The starting design is a 112-residue nanobody modelled against a helical surface of a 3'-5' exonuclease domain-containing protein from Acorus.

Target sequence: MTDPSRITIERLSDYTFTVQFFNDAHITTTVTTTDDVVTEWVNHVFFIQQCHGSRLIVGLDIDWRPKINGHQDKSVAMFKLCVGDLCLVFRFLPHRNLPNALFNLLSSRQFIFVGVWNNGDYEELFLNYQIRMLNAYDLRMVAVEKSGRGEMLGMLLTGLAREVLGREVEKPRGLRHAMWEHMSLNVEQIMYACVDAFLVLQIGRQLL

Starting design: EVQLVESGGGLVQAGGSLRLSCVASGITISRDLLAWYRQPPGNERDWVATIYKDLTGYADSVKGRFTVSRDNAKNTLYLQMNSLEPEDTATYYCWDNNRYIWGQGTLVTVSS

Predicted structure:
């Protein structure tokens, strides 16, 4: 209970969980495939932003589906967003349009998006979904700029979390995102999806 | 077909009150994030108040004097403005954040 690296999760409702991270963060996590649930989450985030009065930083981590032979289109399997202590884990099914609320959030000048975008995520969002994030930072590039350490451009999220935050996060072996279309996420998958988005946000807060 | 139409603006003396209305047609706004903005003469639009479900928020300059509300049965957003000051003079606009639409605006003039 006192281990600062311990990550725990508790279900609050059908769509909502509390994830406790580093003994100092309680993250309310919404997990859904449903457009209306996404819209409600996004409306709450816009409300918070309006009352805050300045732009909010959002950690954005994207799981992409593998490309299908002969097709160049790339599709999102899951959007993971974290702002403040709120997280969205949205499993995005391949036959659905992007919810308007999420498109509006990602395109808004009122937010600053940060990510560890090893998959060309910024460009792929534009090419595949016509999303132009107006205030966006790839944290790998920011880390190189601030440190002078070129090798940071090749780091994955866990490496940047270690180098920037001094935080070690070990994920269970065999977490598989490619199976999500056929199965609900289990509690452990939800926990680490939230941790991914939260770590992106915390790195962004540290570097910007 | 889809519109937000503000009404209730006018001339009022300092210290007075007005109630603005924004009636939506062609859409249902009961679950939307809605806001009031104002544009003083010669200036940019400034945020005034936001409502989402039972949550409300206000710009510091209007806290305690203005109240945002809505009537879902009438598909209408309201702004109750009390203790009006000359600095509140502006065109007031309603905004539906989910649909990215503005109303036409209603002018409020507060005289000394």
């Amino acid at each position: 209970m006192t281990d600062p690296s311990r990550i725990t999760i508790e279900r609050l409702s059908d769509y909502t969980f509390t994830v406790q991270f580093f003994n100092d963060a309680h993250i309310t996590t919404t997990v859904t495939t449903t457009d209306d649930v996404v819209t409600e989450w996004v409306n709450h985030v816009f409300f918070i932003q309006q009352c805050h009065g300045s732009r909010l930083i959002v950690g954005l981590d994207i799981d992409w589906r593998p490309k299908i032979n002969g097709h160049q289109d790339k599709s999102v399997a899951m959007f993971k967003l974290c702002v403040g202590d709120l997280c969205l884990v949205f499993r995005f099914l391949p036959h659905r349009n992007l919810p308007n609320a999420l498109f509006n959030l990602l395109s808004s000048r009122q937010f600053i998006f940060v990510g560890v975008w090893n998959n060309g995520d910024y460009e792929e969002l534009f090419l595949n979904y016509q999303i132009r994030m107006l205030n966006a930072y790839d944290l790998r590039m920011v880390a190189v700029e601030k440190s002078g350490r070129g090798e940071m451009l090749g780091m994955l999220l866990t490496g940047l979390a270690r180098e920037v935050l001094g935080r070690e996060v070990e994920k269970p072996r065999g977490l598989r995102h490619a199976m999500w279309e056929h199965m609900s996420l289990n509690v452990e998958q939800i926990m680490y999806a939230c941790v991914d988005a939260f770590l992106v946000l915390q790195i962004g807060r540290q570097l910007l | 077909e889809v519109q937000l139409v503000e009404s209730g603006g006018g001339l009022v003396q300092a210290g007075g009150s007005l109630r603005l209305s924004c009636v939506a047609s062609g859409i249902t706004i009961s679950r939307d994030l809605l806001a009031w903005y104002r544009q003083p003469p010669g200036n940019e639009r400034d945020w005034v108040a936001t409502i989402y479900k039972d949550l409300t928020g206000y710009a510091d300059s209007v806290k305690g004097r203005f109240t945002v509300s809505r009537d879902n049965a009438k598909n209408t957003l309201y702004l109750q403005m009390n203790s009006l000051e000359p600095e509140d003079t502006a065109t007031y606009y309603c905004w539906d954040n989910n649909r990215y639409i503005w109303g036409q605006g209603t002018l409020v003039t507060v005289s000394s």

Numbering is sequential along each chain, not by an antibody scheme. All structures and outcomes here are computed predictions, evaluated at the binding interface rather than measured.

In CDR1, L33 rests against target N43, F46 and F47, while R31 makes a backbone hydrogen bond to N43. CDR2 places T50 and L55 on target F47, and Y52 and K53 by target E40. CDR3 reaches target N43, F46 and N104. From the framework, Y37 hydrogen-bonds to target Q50, and W47 lies against target Q50 and C51.

Each step mutates the working design, the best binder so far.

## Step 1: L33Q

Glutamine replaces the leucine touching target N43, F46 and F47. Variant L33Q is predicted to be strongly affinity-lowering and is dropped. No reliable pose emerges, perhaps because a polar amide suits the two aromatic rings poorly.

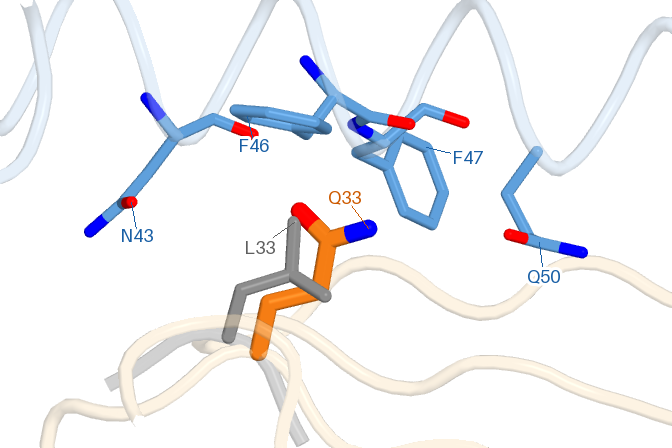
L33Q with target N43, F46, F47 and Q50, showing the old side chain in gray, the new in orange and target residues in blue. The close-ups each come from a single predicted structure, whose polar contacts are dashed; some don't hold up in repeat predictions, and the text doesn't count them.

## Step 2: Y52H+N97F+Y100F

Binder Y52 contacts target E40, N43 and H44, while N97 and Y100 meet target F46 and N104, respectively. Carrying these mutations, the binder is expected to attach far less firmly. Its placement is uncertain, and no single mutation can be blamed.

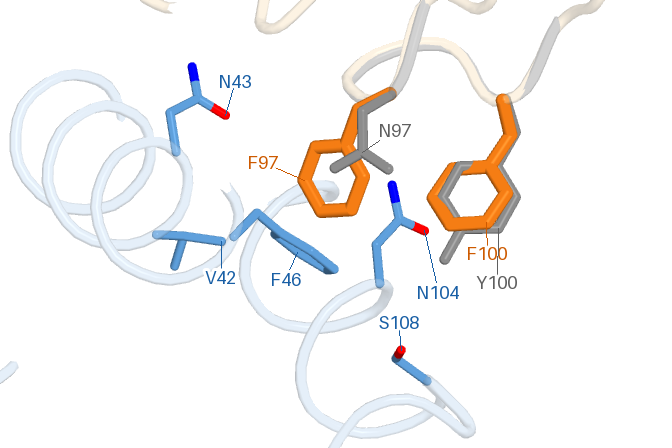
N97F+Y100F laid onto the earlier pose, near target F46 and N104.

## Step 3: L33I+L55M+T56A

Both leucines press against target F47, which binder T56 only grazes. This form is predicted to perform worse than the working design. M55 adds target H44, but I33 loses F47, and CDR3 loses its packing against target F46 and N104. Shape may matter here as well as hydrophobicity.

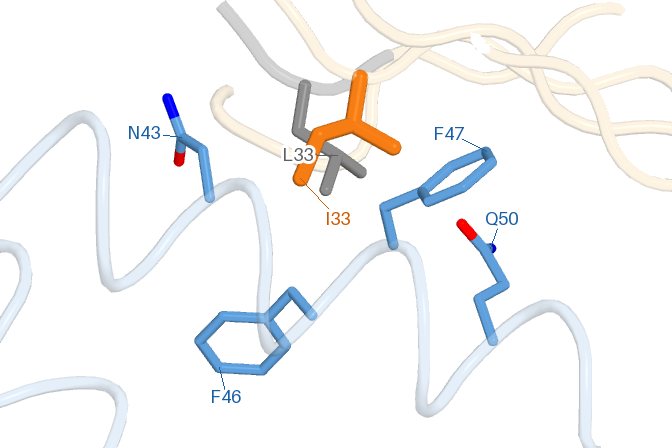
L33I with target N43, F46 and F47.

## Step 4: R31S+L55M+N97S

The original residues meet target N43, F47 and F46, respectively. The variant is modelled as sharply affinity-lowering. Without a dependable pose, contacts cannot explain the loss.

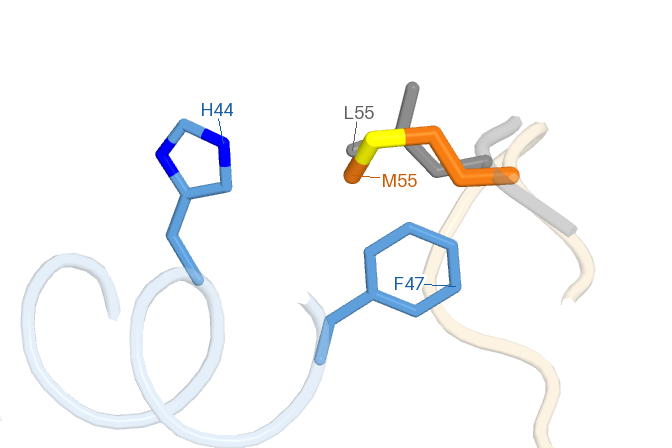
L55M beside target H44 and F47.

## Step 5: Y52R+G57P+N98S

Binder Y52 and N98 hydrogen-bond to target E40 and N43; G57 skims target F47 and C51. With these mutations, predicted attachment is much weaker. No clear pose results. Proline may strain CDR2, though the other mutations could matter as much.

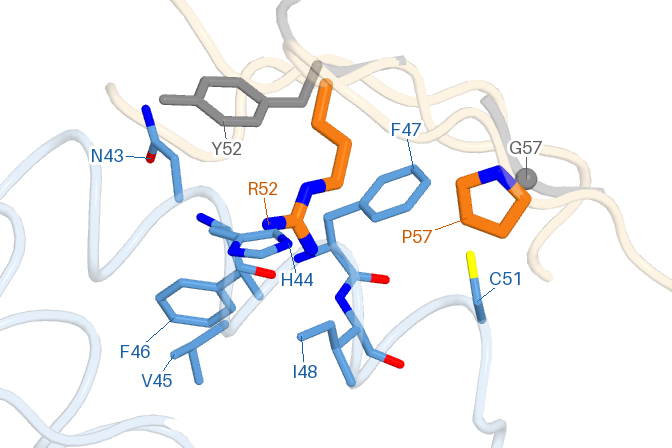
Y52R+G57P overlaid on the earlier pose, near target N43, F47 and C51.

## Step 6: L55V

Binder L55 leans on target F47. The L55V form is computed to perform far worse than the working design and cannot be placed reliably. Valine is hydrophobic too, so its shorter reach or earlier branching may be responsible.

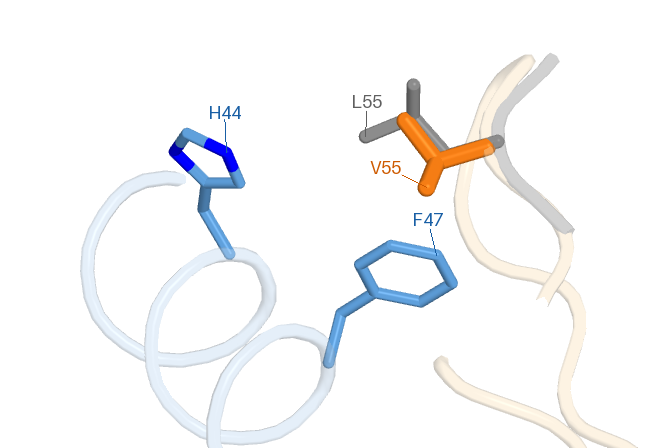
L55V on the earlier pose, beside target H44 and F47.

## Step 7: Y52E+L55T+Y100E

The outgoing residues contact target E40, F47 and N104, respectively. This variant is predicted to be strongly affinity-lowering. The pose is unresolved, but glutamate at binder position 52 might repel the acidic E40, and threonine offers F47 less hydrophobic surface.

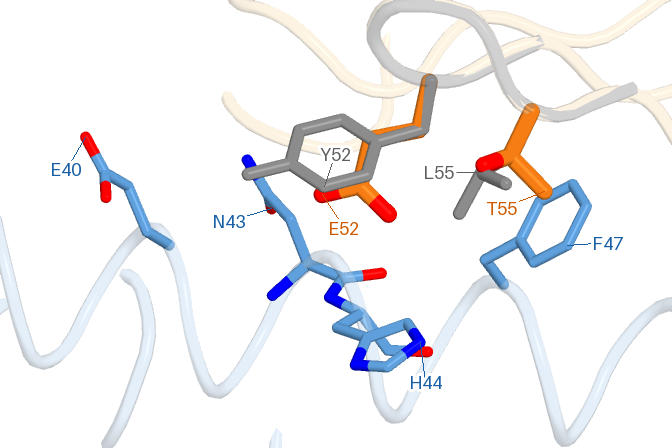
Y52E+L55T on the earlier pose, with target E40, H44 and F47.

## Step 8: Y52L+L55M+N97F

Binder Y52 lies against target N43 and H44, while L55 and N97 meet target F47 and F46. Carrying these mutations, the binder is expected to hold far less firmly. It finds no convincing pose, suggesting that extra hydrophobicity alone is insufficient.

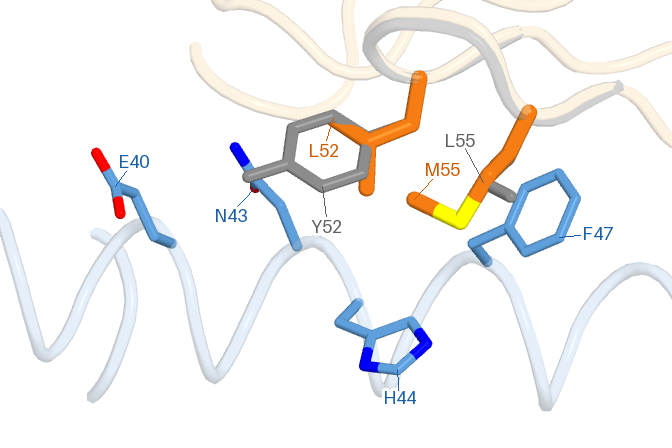
Y52L+L55M on the earlier pose, with target N43, H44 and F47.

## Step 9: L33R+T50I+Y100F

Binder L33 and T50 share target F47, and Y100 touches target N104. In the prediction, this form performs far worse than the working design. Its placement is unclear; burying arginine's charge against aromatic rings is one plausible cost.

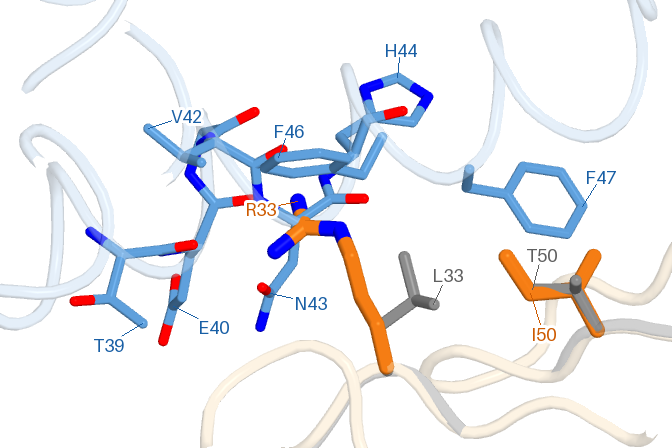
L33R+T50I overlaid on the earlier pose, near target N43, F46 and F47.

## Step 10: R31K+L33K+Y52T

All three original residues contact target N43. The variant is modelled as severely affinity-lowering, with no trustworthy pose. Lysine at binder position 33 may share glutamine's apparent polarity problem. The working design is still the starting sequence.

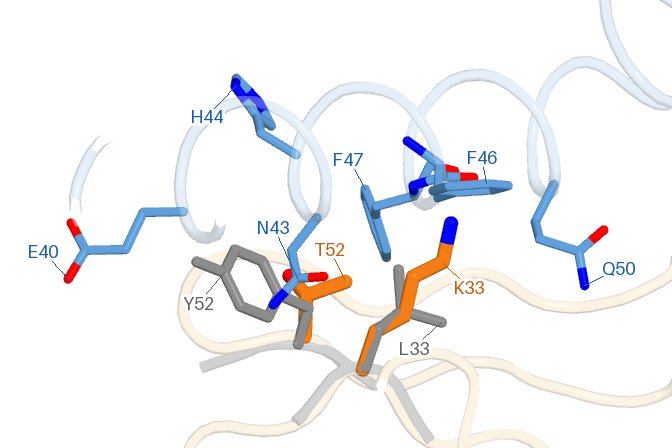
L33K+Y52T on the earlier pose, with target E40, N43 and F47.

## Step 11: Y52N

Binder Y52 hydrogen-bonds to the backbone of target E40 and rests against N43 and H44. Carrying Y52N, the binder is predicted to attach more firmly, and the mutation is kept.

N52 now packs against target N43 and F47. The old hydrogen bond disappears, as does binder K53's salt bridge to E40. A compact amide may seat the loop better around F47, outweighing those losses.

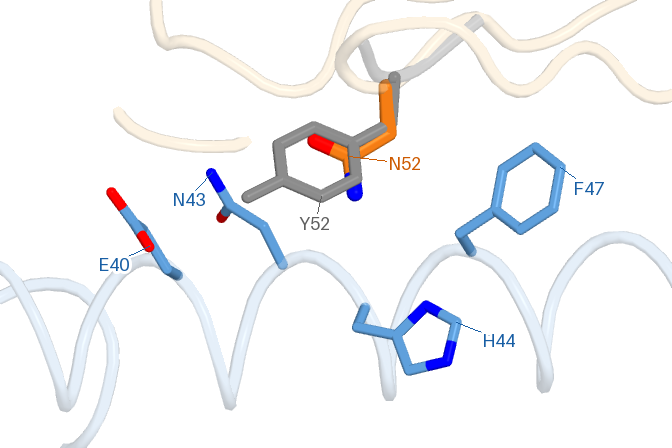
Y52N with target E40, N43, H44 and F47.

## Step 12: R31I+D32N+R99N

Binder R31 makes a backbone hydrogen bond to target N43, D32 brushes that residue, and R99 has no consistent partner. This form is computed to perform better than the working design, so all three carry forward.

I31 preserves the backbone bond, N32 and N99 stay peripheral, and K53 regains its salt bridge to target E40. Removing these charges may help indirectly by resettling the loops, but no mutation can be credited individually.

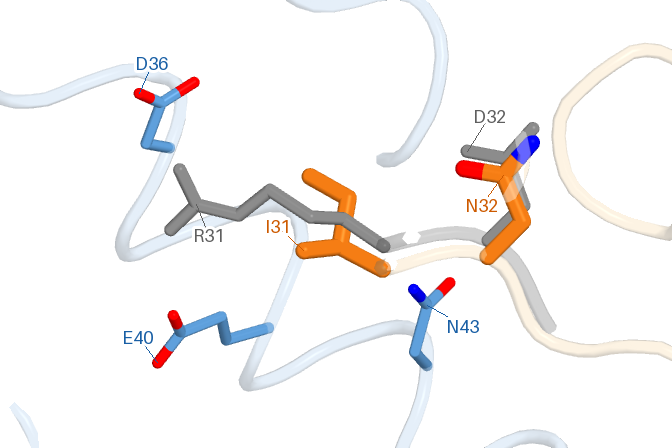
R31I+D32N near target D36, E40 and N43.

## Step 13: T50P

Binder T50 sits against target F47. Variant T50P is predicted to be affinity-lowering and is set aside. P50 still touches F47, but binder Y37 loses its hydrogen bond to target Q50. Proline's constrained backbone may disturb the neighbouring framework.

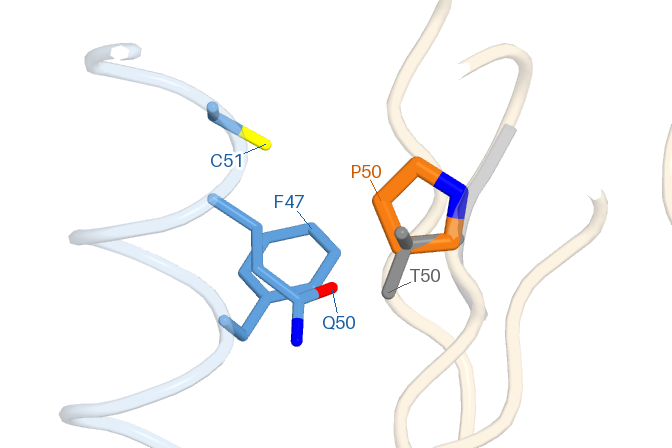
T50P with target F47, Q50 and C51.

## Step 14: L33V+A35T+L55V

Both leucines contact target F47, while binder A35 has no regular contact. With these mutations, the binder is expected to attach much less firmly.

V55 retains F47, but V33 loses it, and Y100 leaves target N104. Binder T35, Y37 and T50 gain packing against target Q50, and W95 against target Q110. These additions apparently cannot replace the original fit.

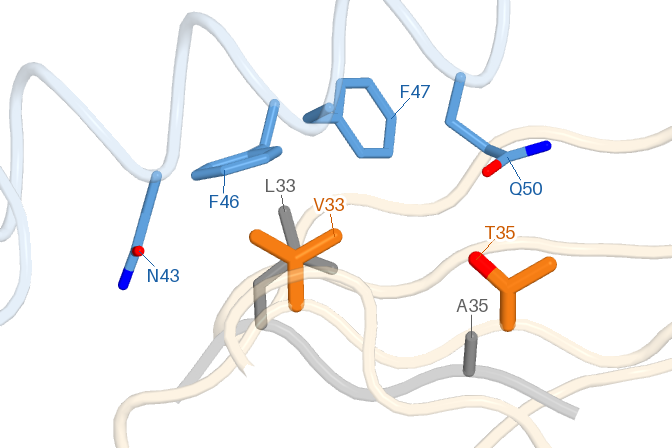
L33V+A35T with target N43, F46, F47 and Q50.

## Step 15: T56V+N97Q+Y100L

Binder T56 grazes target F47, N97 meets target F46, and Y100 rests on target N104. This form is predicted to outperform the working design and replaces it.

Each new residue keeps the same partner, so the contacts do not explain the gain. Glutamine's longer reach or leucine's smaller bulk might refine the fit, although their effects cannot be separated from valine's.

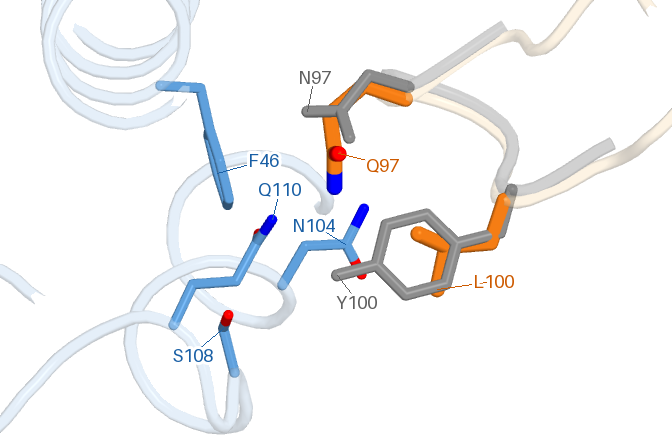
N97Q+Y100L near target F46, N104, S108 and Q110.

## Step 16: L33R+T50I+L100Q

Binder L33 and T50 touch target F47, and L100 touches target N104. The variant is computed to be strongly affinity-lowering, without a settled pose. The resemblance to step 9 casts suspicion on the shared L33R+T50I pair.

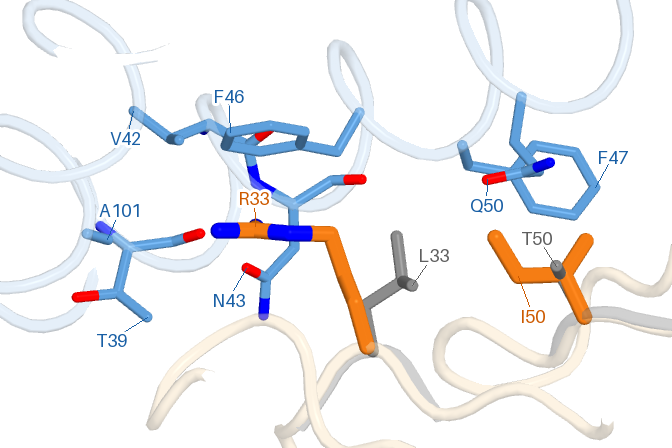
L33R+T50I on the earlier pose, with target F46, F47 and Q50.

## Step 17: I31V+N52R+N98I

All three outgoing residues contact target N43, and binder N98 also makes a backbone hydrogen bond to target N104. Carrying these mutations, the binder is predicted to attach far less firmly. Its pose is uncertain, but arginine may crowd the interface, and isoleucine cannot form side-chain hydrogen bonds.

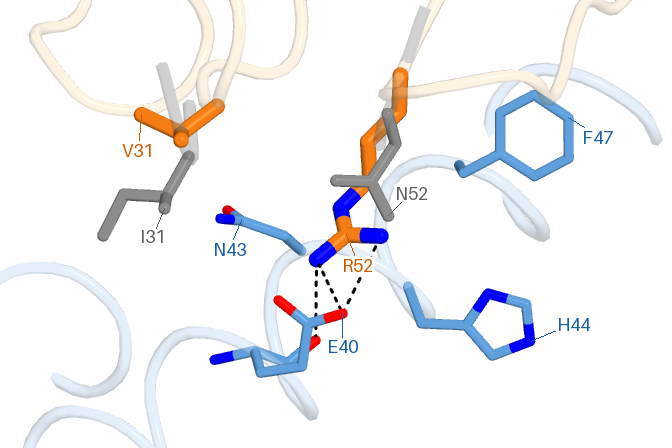
I31V+N52R near target E40, N43, H44 and F47.

## Step 18: L33H+K53R+V56Y

Binder L33 lies against target N43, F46 and F47, K53 pairs with target E40, and V56 skims F47. This form is modelled as performing far worse than the working design and is discarded. No reliable pose emerges; histidine's polarity or tyrosine's bulk could contribute.

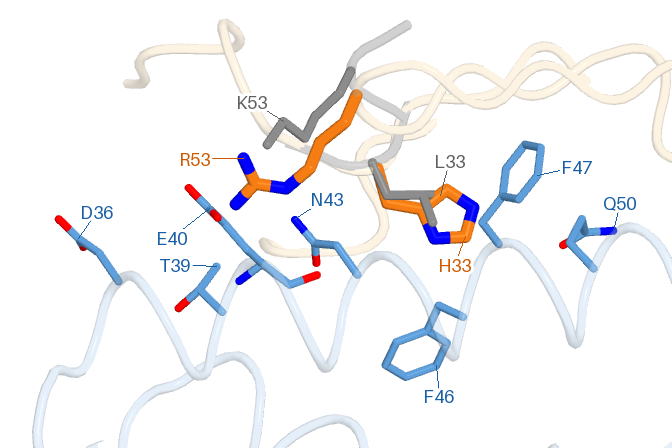
L33H+K53R on the earlier pose, with target E40, N43, F46 and F47.

## The final design and what the target favors

The best design comes from step 15 and carries R31I+D32N+Y52N+T56V+N97Q+R99N+Y100L. It is predicted to bind far better than the start, with a confidently modelled interface.

Final design: EVQLVESGGGLVQAGGSLRLSCVASGITISINLLAWYRQPPGNERDWVATINKDLVGYADSVKGRFTVSRDNAKNTLYLQMNSLEPEDTATYYCWDQNNLIWGQGTLVTVSS

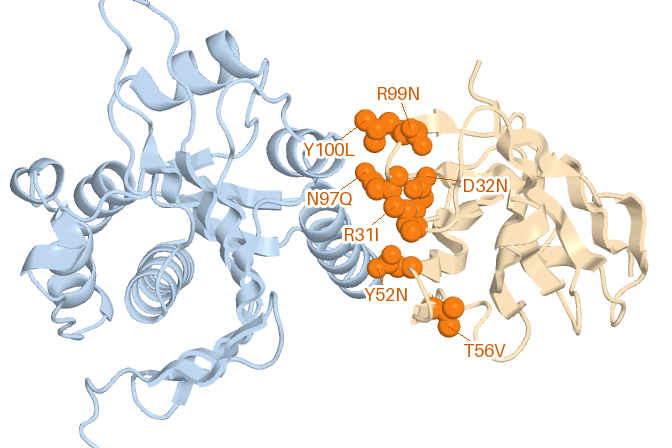
The final complex, with the target pale blue, the binder pale orange and side chains that differ from the start as orange spheres.

The predictions favor closely fitted packing around target F46 and F47. Keep leucine at binder positions 33 and 55, since every variant replacing either fares worse, although only L33Q and L55V are tested alone. Binder T50 and the compact, polar N52 also meet F47, while Q97 covers F46 and the hydrophobic L100 rests on target N104.

Around that patch, the favored design supplies polar partners: binder N98 and a backbone bond from position 31 for target N43, the positive K53 for target E40, and Y37 for target Q50, beside the binder's aromatic W47. The salt bridge appears negotiable, since step 11 improves while losing it.

The predictions argue against polar, charged or beta-branched residues at binder position 33, valine at 55 and proline at 50. Less certainly, they disfavor charge at 52 and losing the amide at 98. Above all, avoid trading the fit around target N43, F46 and F47 for extra contacts at the edge.